# Exploring a minibinder's interface with a DUF2528 protein

The target is a DUF2528 family protein from Gilliamella, possibly just one domain of it. Its site combines a helical stretch from Glu61 to Gln69, strand residues including Trp10 and Trp103, and loops carrying Tyr11, Asp70 and Leu106.

Target sequence: MSKKTYELNWYGSFFITIQLDHEKDIEQIFKEMNEYWGGCEDRLRKYNDNITYVGLKLIAERAFYLIVQDLTSVEELRSKIKDEEGFWDIDEKQGIKIIDYYWSGLDDFGITITEVGND

The starting binder has 75 residues and meets the site with its third and fourth helices: SLREEFLALVRKAARNDKKLKKVAREFFEEVKKTVQEAKEIGYEIFKILKEEGGSQEGYFIVFDLYHEAKEKLLQ

Here is the predicted structure of the unmutated complex.
Amino acid sequence: MSKKTYELNWYGSFFITIQLDHEKDIEQIFKEMNEYWGGCEDRLRKYNDNITYVGLKLIAERAFYLIVQDLTSVEELRSKIKDEEGFWDIDEKQGIKIIDYYWSGLDDFGITITEVGND
Amino acid sequence: SLREEFLALVRKAARNDKKLKKVAREFFEEVKKTVQEAKEIGYEIFKILKEEGGSQEGYFIVFDLYHEAKEKLLQ
């Protein structure tokens, strides 16, 4: 499958699911996004030069920034993130789609790992 | 009060991630006694970051520090 889905998880409190269409030139988009913001070389080194992981983390961090300020729907988040400086190409048409997120707030949650069948 | 003094320091540091990390860590360490208090501190700092135009990394710094404080309280 050309599309791969990634779930990023911080503390069992913030989750974001992002789908990448690897038939599109998403790595070039992530490279340009990473270079727009200072510290691009340090971010690459942290992820062993995996630009895909760098891009996913940058998207997740910007999403958190938007979510914490104004609780938004996933649809609103998809729209708002494209208005953010450097995140203009984070768009389903470019092969990058935020599927869903969950933000518990600063409440005390346990992590639940659930295997979902695709039968 | 100590709480008000730290909130003022956070406001001054809101746009400087290194300063914010230092002040926020001290705030969590000096004021909190319970997870509920740590949660309240975290939200007040998020509010200040929104008001002062804090960076996206600043929000994550506070998020990380809250969880660090929570873990210490739960030990």

All structures here are predictions, and effects on binding are computed from them rather than measured. Each step modifies the current lead, the best design so far, and is compared with it.

## Tyr66→Val

What does a smaller side chain do here on the binder's helix 4? Predicted affinity is much higher, and this design becomes the current lead. Tyrosine packed against the target's Leu106 and hydrogen-bonded to its backbone, whereas valine makes no steady contact in this model. The binder's Lys39, Tyr43 and Phe46 also lose interactions. The contacts don't explain the gain, though tyrosine may have crowded the loop.

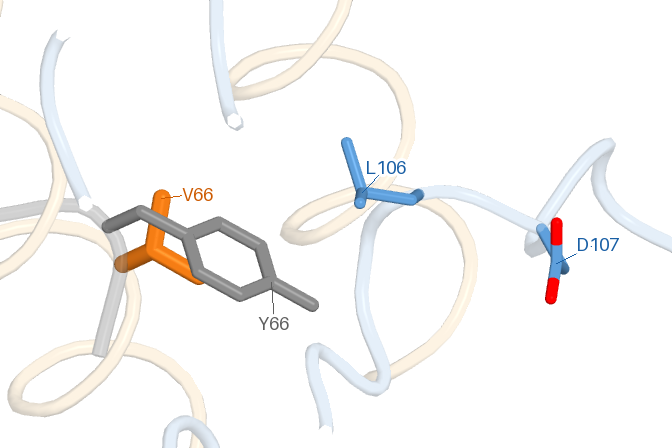
Tyr66→Val beside the target's Leu106 and Asp107, with the old side chain gray, the new one orange and target residues blue. These views use one predicted model apiece and draw its polar contacts as dashes; the text goes by what most predictions agree on, which may be fewer bonds.

## Gln36→Lys/Gln56→His

How do a lysine on helix 3 and a histidine on helix 4 fare together? The predicted effect is negative. Binder position 36 makes no steady contact either way. Histidine keeps glutamine's contacts with the target's Arg62 and Tyr65 but loses Glu61. The binder's Glu57 now sits near that like-charged residue, and its Lys50 loses polar links to the target. Either change could contribute.

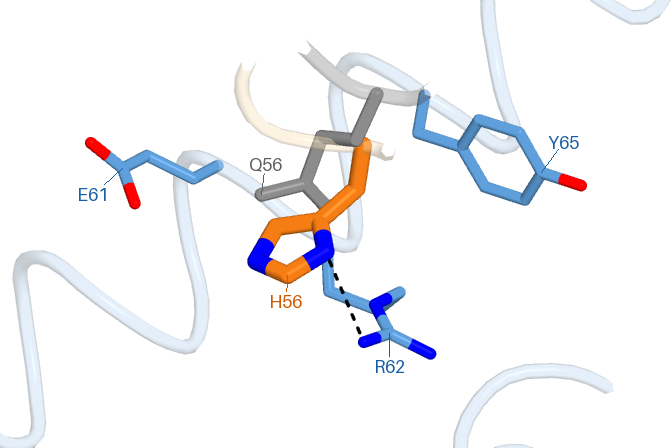
Gln56→His with the target's Glu61, Arg62 and Tyr65.

## Gln36→Gly/Phe63→Trp

What about glycine on helix 3 with a larger ring on helix 4? The pair is predicted to diminish binding sharply. The binder's Phe63 nestles among the target's Trp10, Tyr11, Ser13, Phe14, Phe64 and Trp103; tryptophan trades Phe14 for Leu106. It may fit less well, or glycine, which makes no steady contact, may loosen its helix.

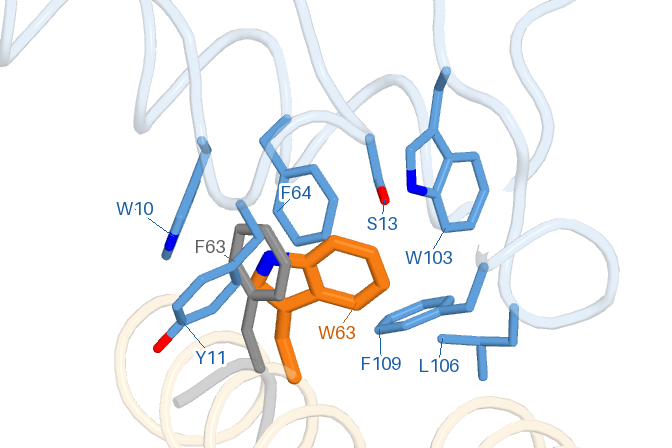
Phe63→Trp among target residues including Trp10, Tyr11, Phe64 and Trp103.

## Lys50→Asn

What happens with a shorter, neutral residue here on helix 3? Predicted affinity is far lower. In the current lead, lysine hydrogen-bonds to the backbone of the target's Gln69 and forms a salt bridge with Asp70. Asparagine only grazes Val68 and Gln69, suggesting that reach and positive charge matter.

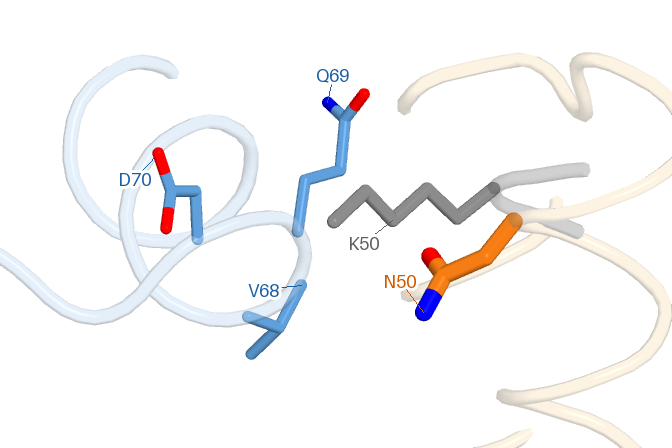
Lys50→Asn near the target's Val68, Gln69 and Asp70.

## Glu40→Ser/Phe60→Asn

How does the binder respond to small polar residues on helices 3 and 4? The predicted effect is negative. Binder position 40 has no steady contact before or after. Phenylalanine lay against the target's Trp10, Glu61 and Phe64, while asparagine retains only Trp10. Lost hydrophobic packing is a plausible cause, although the substitutions are not tested separately.

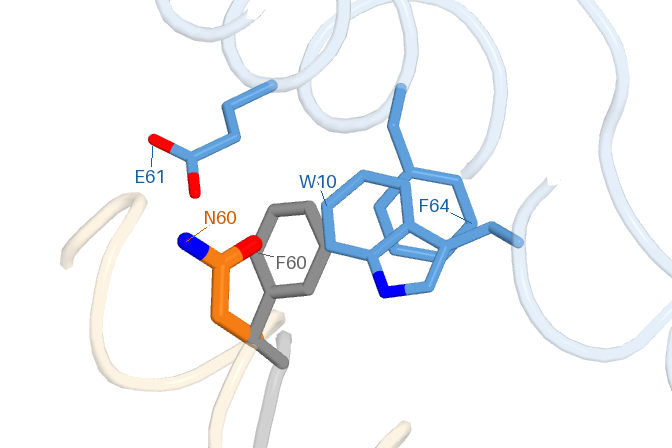
Phe60→Asn with the target's Trp10, Glu61 and Phe64.

## Val10→Ala

Does trimming a side chain on the binder's helix 1 matter? Predicted affinity is about the same, and the current lead stays. Neither residue makes steady contact with the target. The binder's Tyr43 regains a hydrogen bond to the backbone of the target's Leu106, without evident benefit.

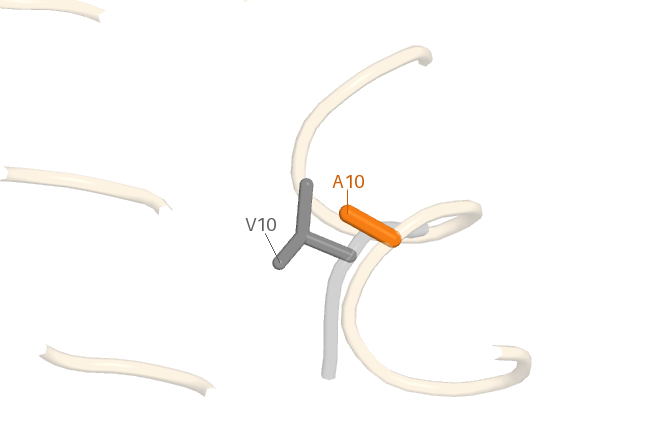
Val10→Ala, with no target residue close enough to draw.

## Lys22→Ala

What does removing a charge from helix 2 do? The predicted effect is neutral, so the substitution is not kept. Neither lysine nor alanine engages the target, which probably explains the indifference.

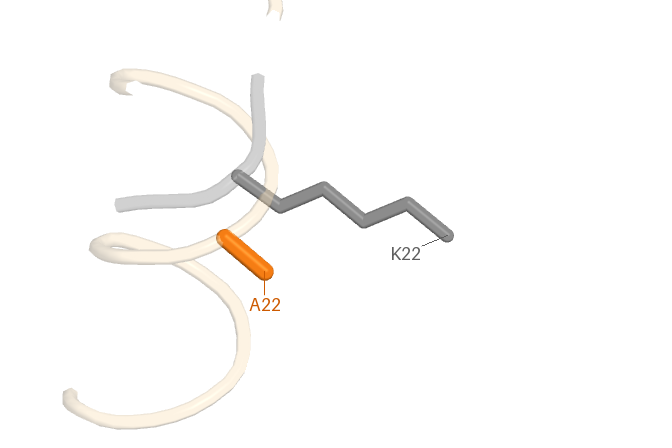
Lys22→Ala, with no target residue within drawing range.

## His67→Asp

How does an acid fare late in helix 4? It is predicted to diminish binding greatly. Histidine rested against the target's Tyr11, but with aspartate the binder cannot be placed reliably, so new contacts are unknown. A short, charged group may be a poor partner for that ring.

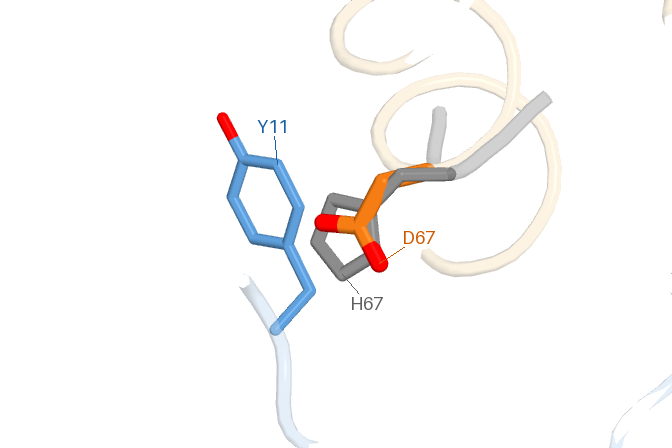
His67→Asp beside the target's Tyr11.

## Lys39→Asn

What if this helix 3 lysine becomes an amide? The predicted effect is strongly negative. Lysine only brushes the target's Asp108 in the current lead, and asparagine packs against Leu106, so contacts alone don't account for the drop. Positive charge may help near the target's Asp107 and Asp108 even without a steady salt bridge.

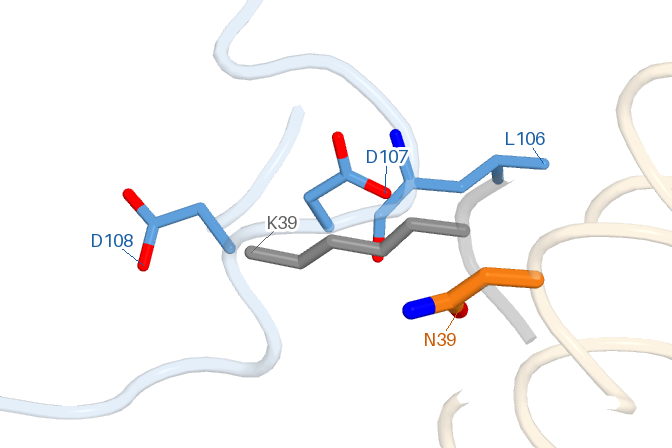
Lys39→Asn near the target's Leu106, Asp107 and Asp108.

## His67→Trp

What does a larger ring do at binder position 67? Predicted affinity is lower. Tryptophan keeps histidine's contact with the target's Tyr11 and adds Ser13, but the binder's Phe63 parts from the target's Trp103. The extra bulk may disturb the neighboring packing.

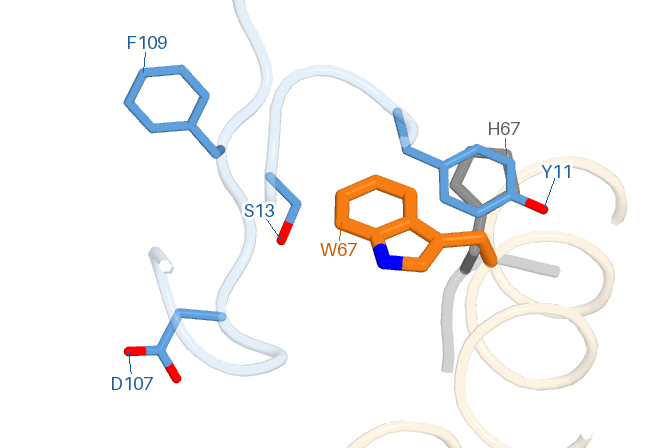
His67→Trp with the target's Tyr11, Ser13, Asp107 and Phe109.

## Phe63→Ile/Asp64→Ser

How do two smaller neighbors on helix 4 fare? Together they are predicted to diminish binding substantially. Isoleucine reaches the target's Leu106 and Phe109 but gives up Trp10, Ser13, Phe14 and Trp103. Serine still touches the target's Tyr11 but lacks aspartate's hydrogen bond to it. Either loss could be responsible.

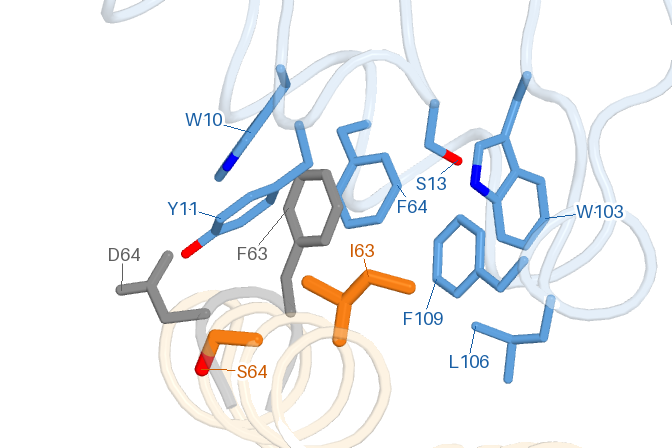
Phe63→Ile/Asp64→Ser amid target residues including Trp10, Tyr11, Phe64 and Trp103.

## Tyr59→Arg/His67→Gln

What follows when two rings on helix 4 become flexible polar chains? Predicted affinity is much lower. Tyrosine packed against the target's Tyr65, Val68 and Gln69, and histidine against Tyr11. The variant yields no trustworthy bound arrangement. Both rings may help seat the helix, but their roles cannot be separated here.

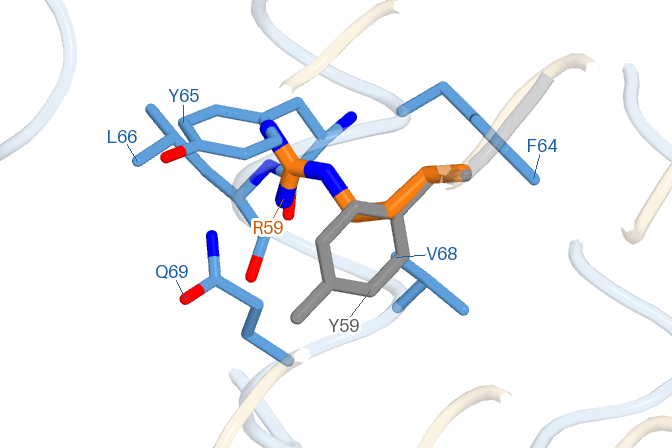
Tyr59→Arg, overlaid on the earlier design's pose, near target residues including Tyr65, Val68 and Gln69.

## Gln56→Glu

What does turning this helix 4 amide into an acid do? The predicted effect is markedly negative. Glutamate keeps glutamine's packing against the target's Glu61, Arg62 and Tyr65, and the hydrogen bond to Arg62 becomes a salt bridge. Repulsion from Glu61 may outweigh that attraction. The binder's Tyr59 also loses contact with the target's Gln69.

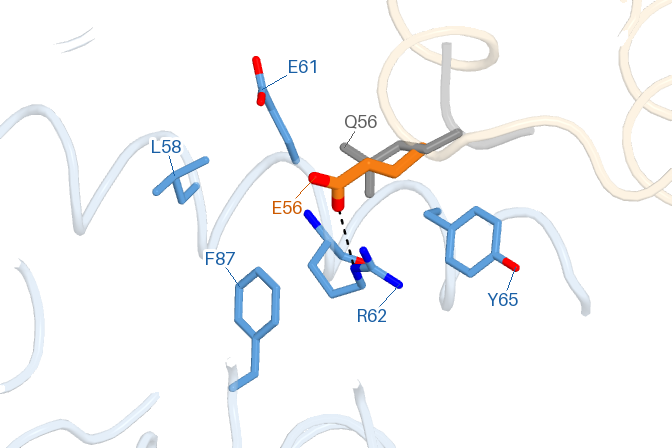
Gln56→Glu with target residues including Glu61, Arg62 and Tyr65.

## Ser55→Ala

Does a hydroxyl in the loop before helix 4 matter? Removing it is predicted to diminish binding steeply. Both residues merely skim the target's Tyr65, but the binder's Lys50 loses its hydrogen bond to the target's Gln69, and its Phe63 leaves the target's Trp103. Serine often caps the start of a helix and may position this one.

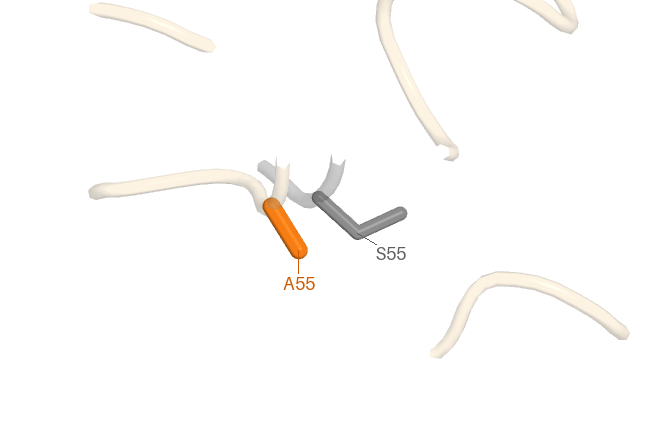
Ser55→Ala, with no target residue near enough to show.

## Val10→Ala/Tyr43→Leu

How does the helix 1 alanine fare alongside a leucine on helix 3? The pair is predicted to boost binding, and both substitutions pass into the current lead. Tyrosine made only glancing contact with the target's Gly105, whereas leucine packs against Leu106, a natural hydrophobic partner. Alanine still has no steady contact and was neutral alone, so leucine probably supplies the gain.

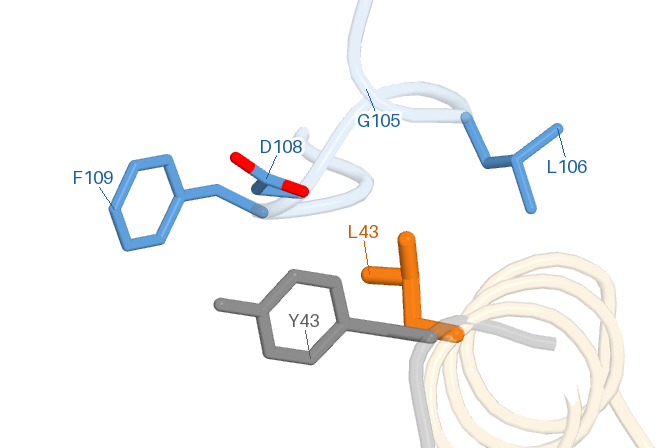
Tyr43→Leu beside the target's Gly105, Leu106, Asp108 and Phe109.

## Phe46→Thr/Phe63→Tyr

What if a phenylalanine on each of helices 3 and 4 gives way to a hydroxyl-bearing residue? Predicted affinity is far lower. The binder's Phe46 covered the target's Val68, Trp103 and Leu106, while its Phe63 filled the adjoining aromatic cluster. The variant's placement is too uncertain to read. Lost bulk at 46 or a buried hydroxyl at 63 could be the cause.

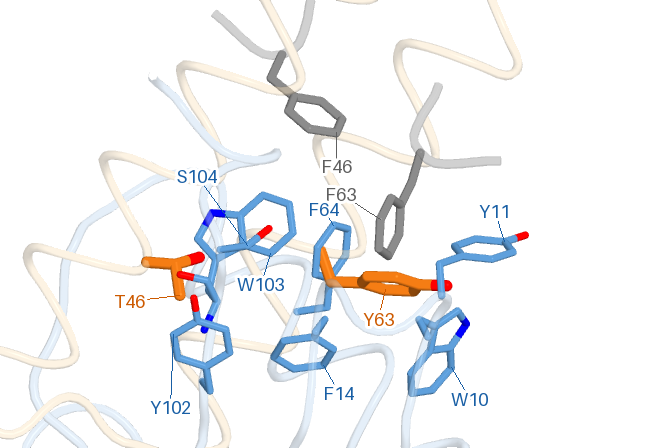
Phe46→Thr/Phe63→Tyr, overlaid on the earlier design's pose, near target residues including Trp10, Phe64 and Trp103.

## Val66→Leu

What does one more carbon do here on helix 4? The predicted effect is strongly negative. In the current lead, valine packs against the target's Leu106. Leucine keeps that contact and adds Phe109, but the binder's Phe46 and Phe63 both lose touch with the target's Leu106. Like the original tyrosine, it may be too large for this spot.

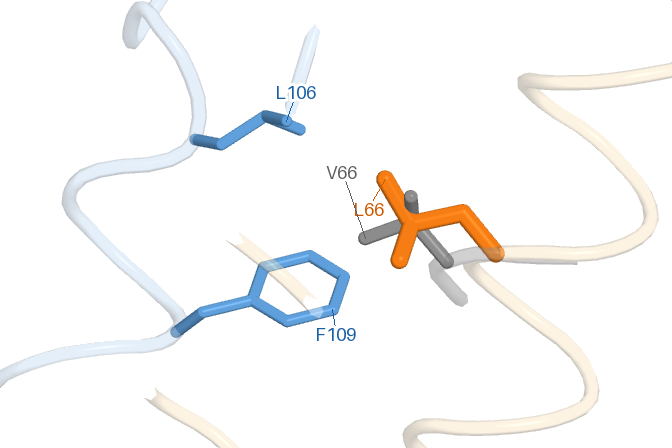
Val66→Leu with the target's Leu106 and Phe109.

## What this target wants

The best design carries Val10→Ala/Tyr43→Leu/Tyr66→Val. Its predicted affinity is much higher than the starting binder's, and its interface is modelled with confidence.

Final sequence: SLREEFLALARKAARNDKKLKKVAREFFEEVKKTVQEAKEIGLEIFKILKEEGGSQEGYFIVFDLVHEAKEKLLQ

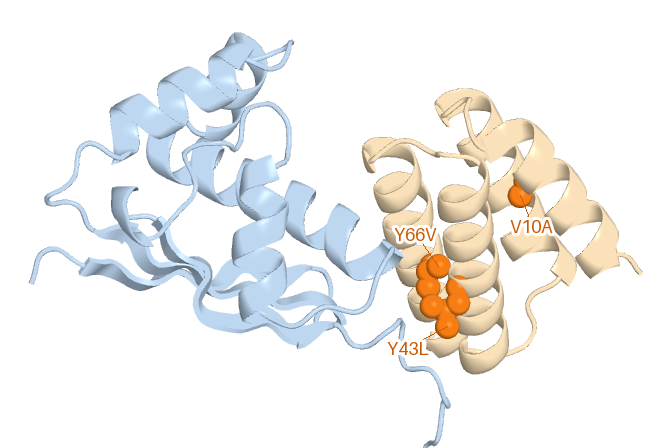
The final complex, with the target pale blue, the binder pale orange and side chains that differ from the start as orange spheres.

The predictions favor a hydrophobic center. The binder's Phe63 sits in the target's aromatic cluster, flanked by its own Phe46, Tyr59 and Phe60, though these were changed only in pairs of substitutions. Around the target's Leu106, the models prefer leucine at binder position 43 and a compact valine at 66.

At the edges, they favor the binder's Lys50 reaching the target's Gln69 and Asp70, Lys39 near the acidic loop, and a neutral Gln56 facing the target's Glu61 and Arg62. The binder's His67 and Asp64 meet the target's Tyr11, and serine is preferred at binder position 55, perhaps for structural reasons.

They disfavor extra bulk at binder positions 66 and 67, acids at 56 and 67, and asparagine in place of either interface lysine. An added contact or salt bridge is no guarantee of stronger predicted binding.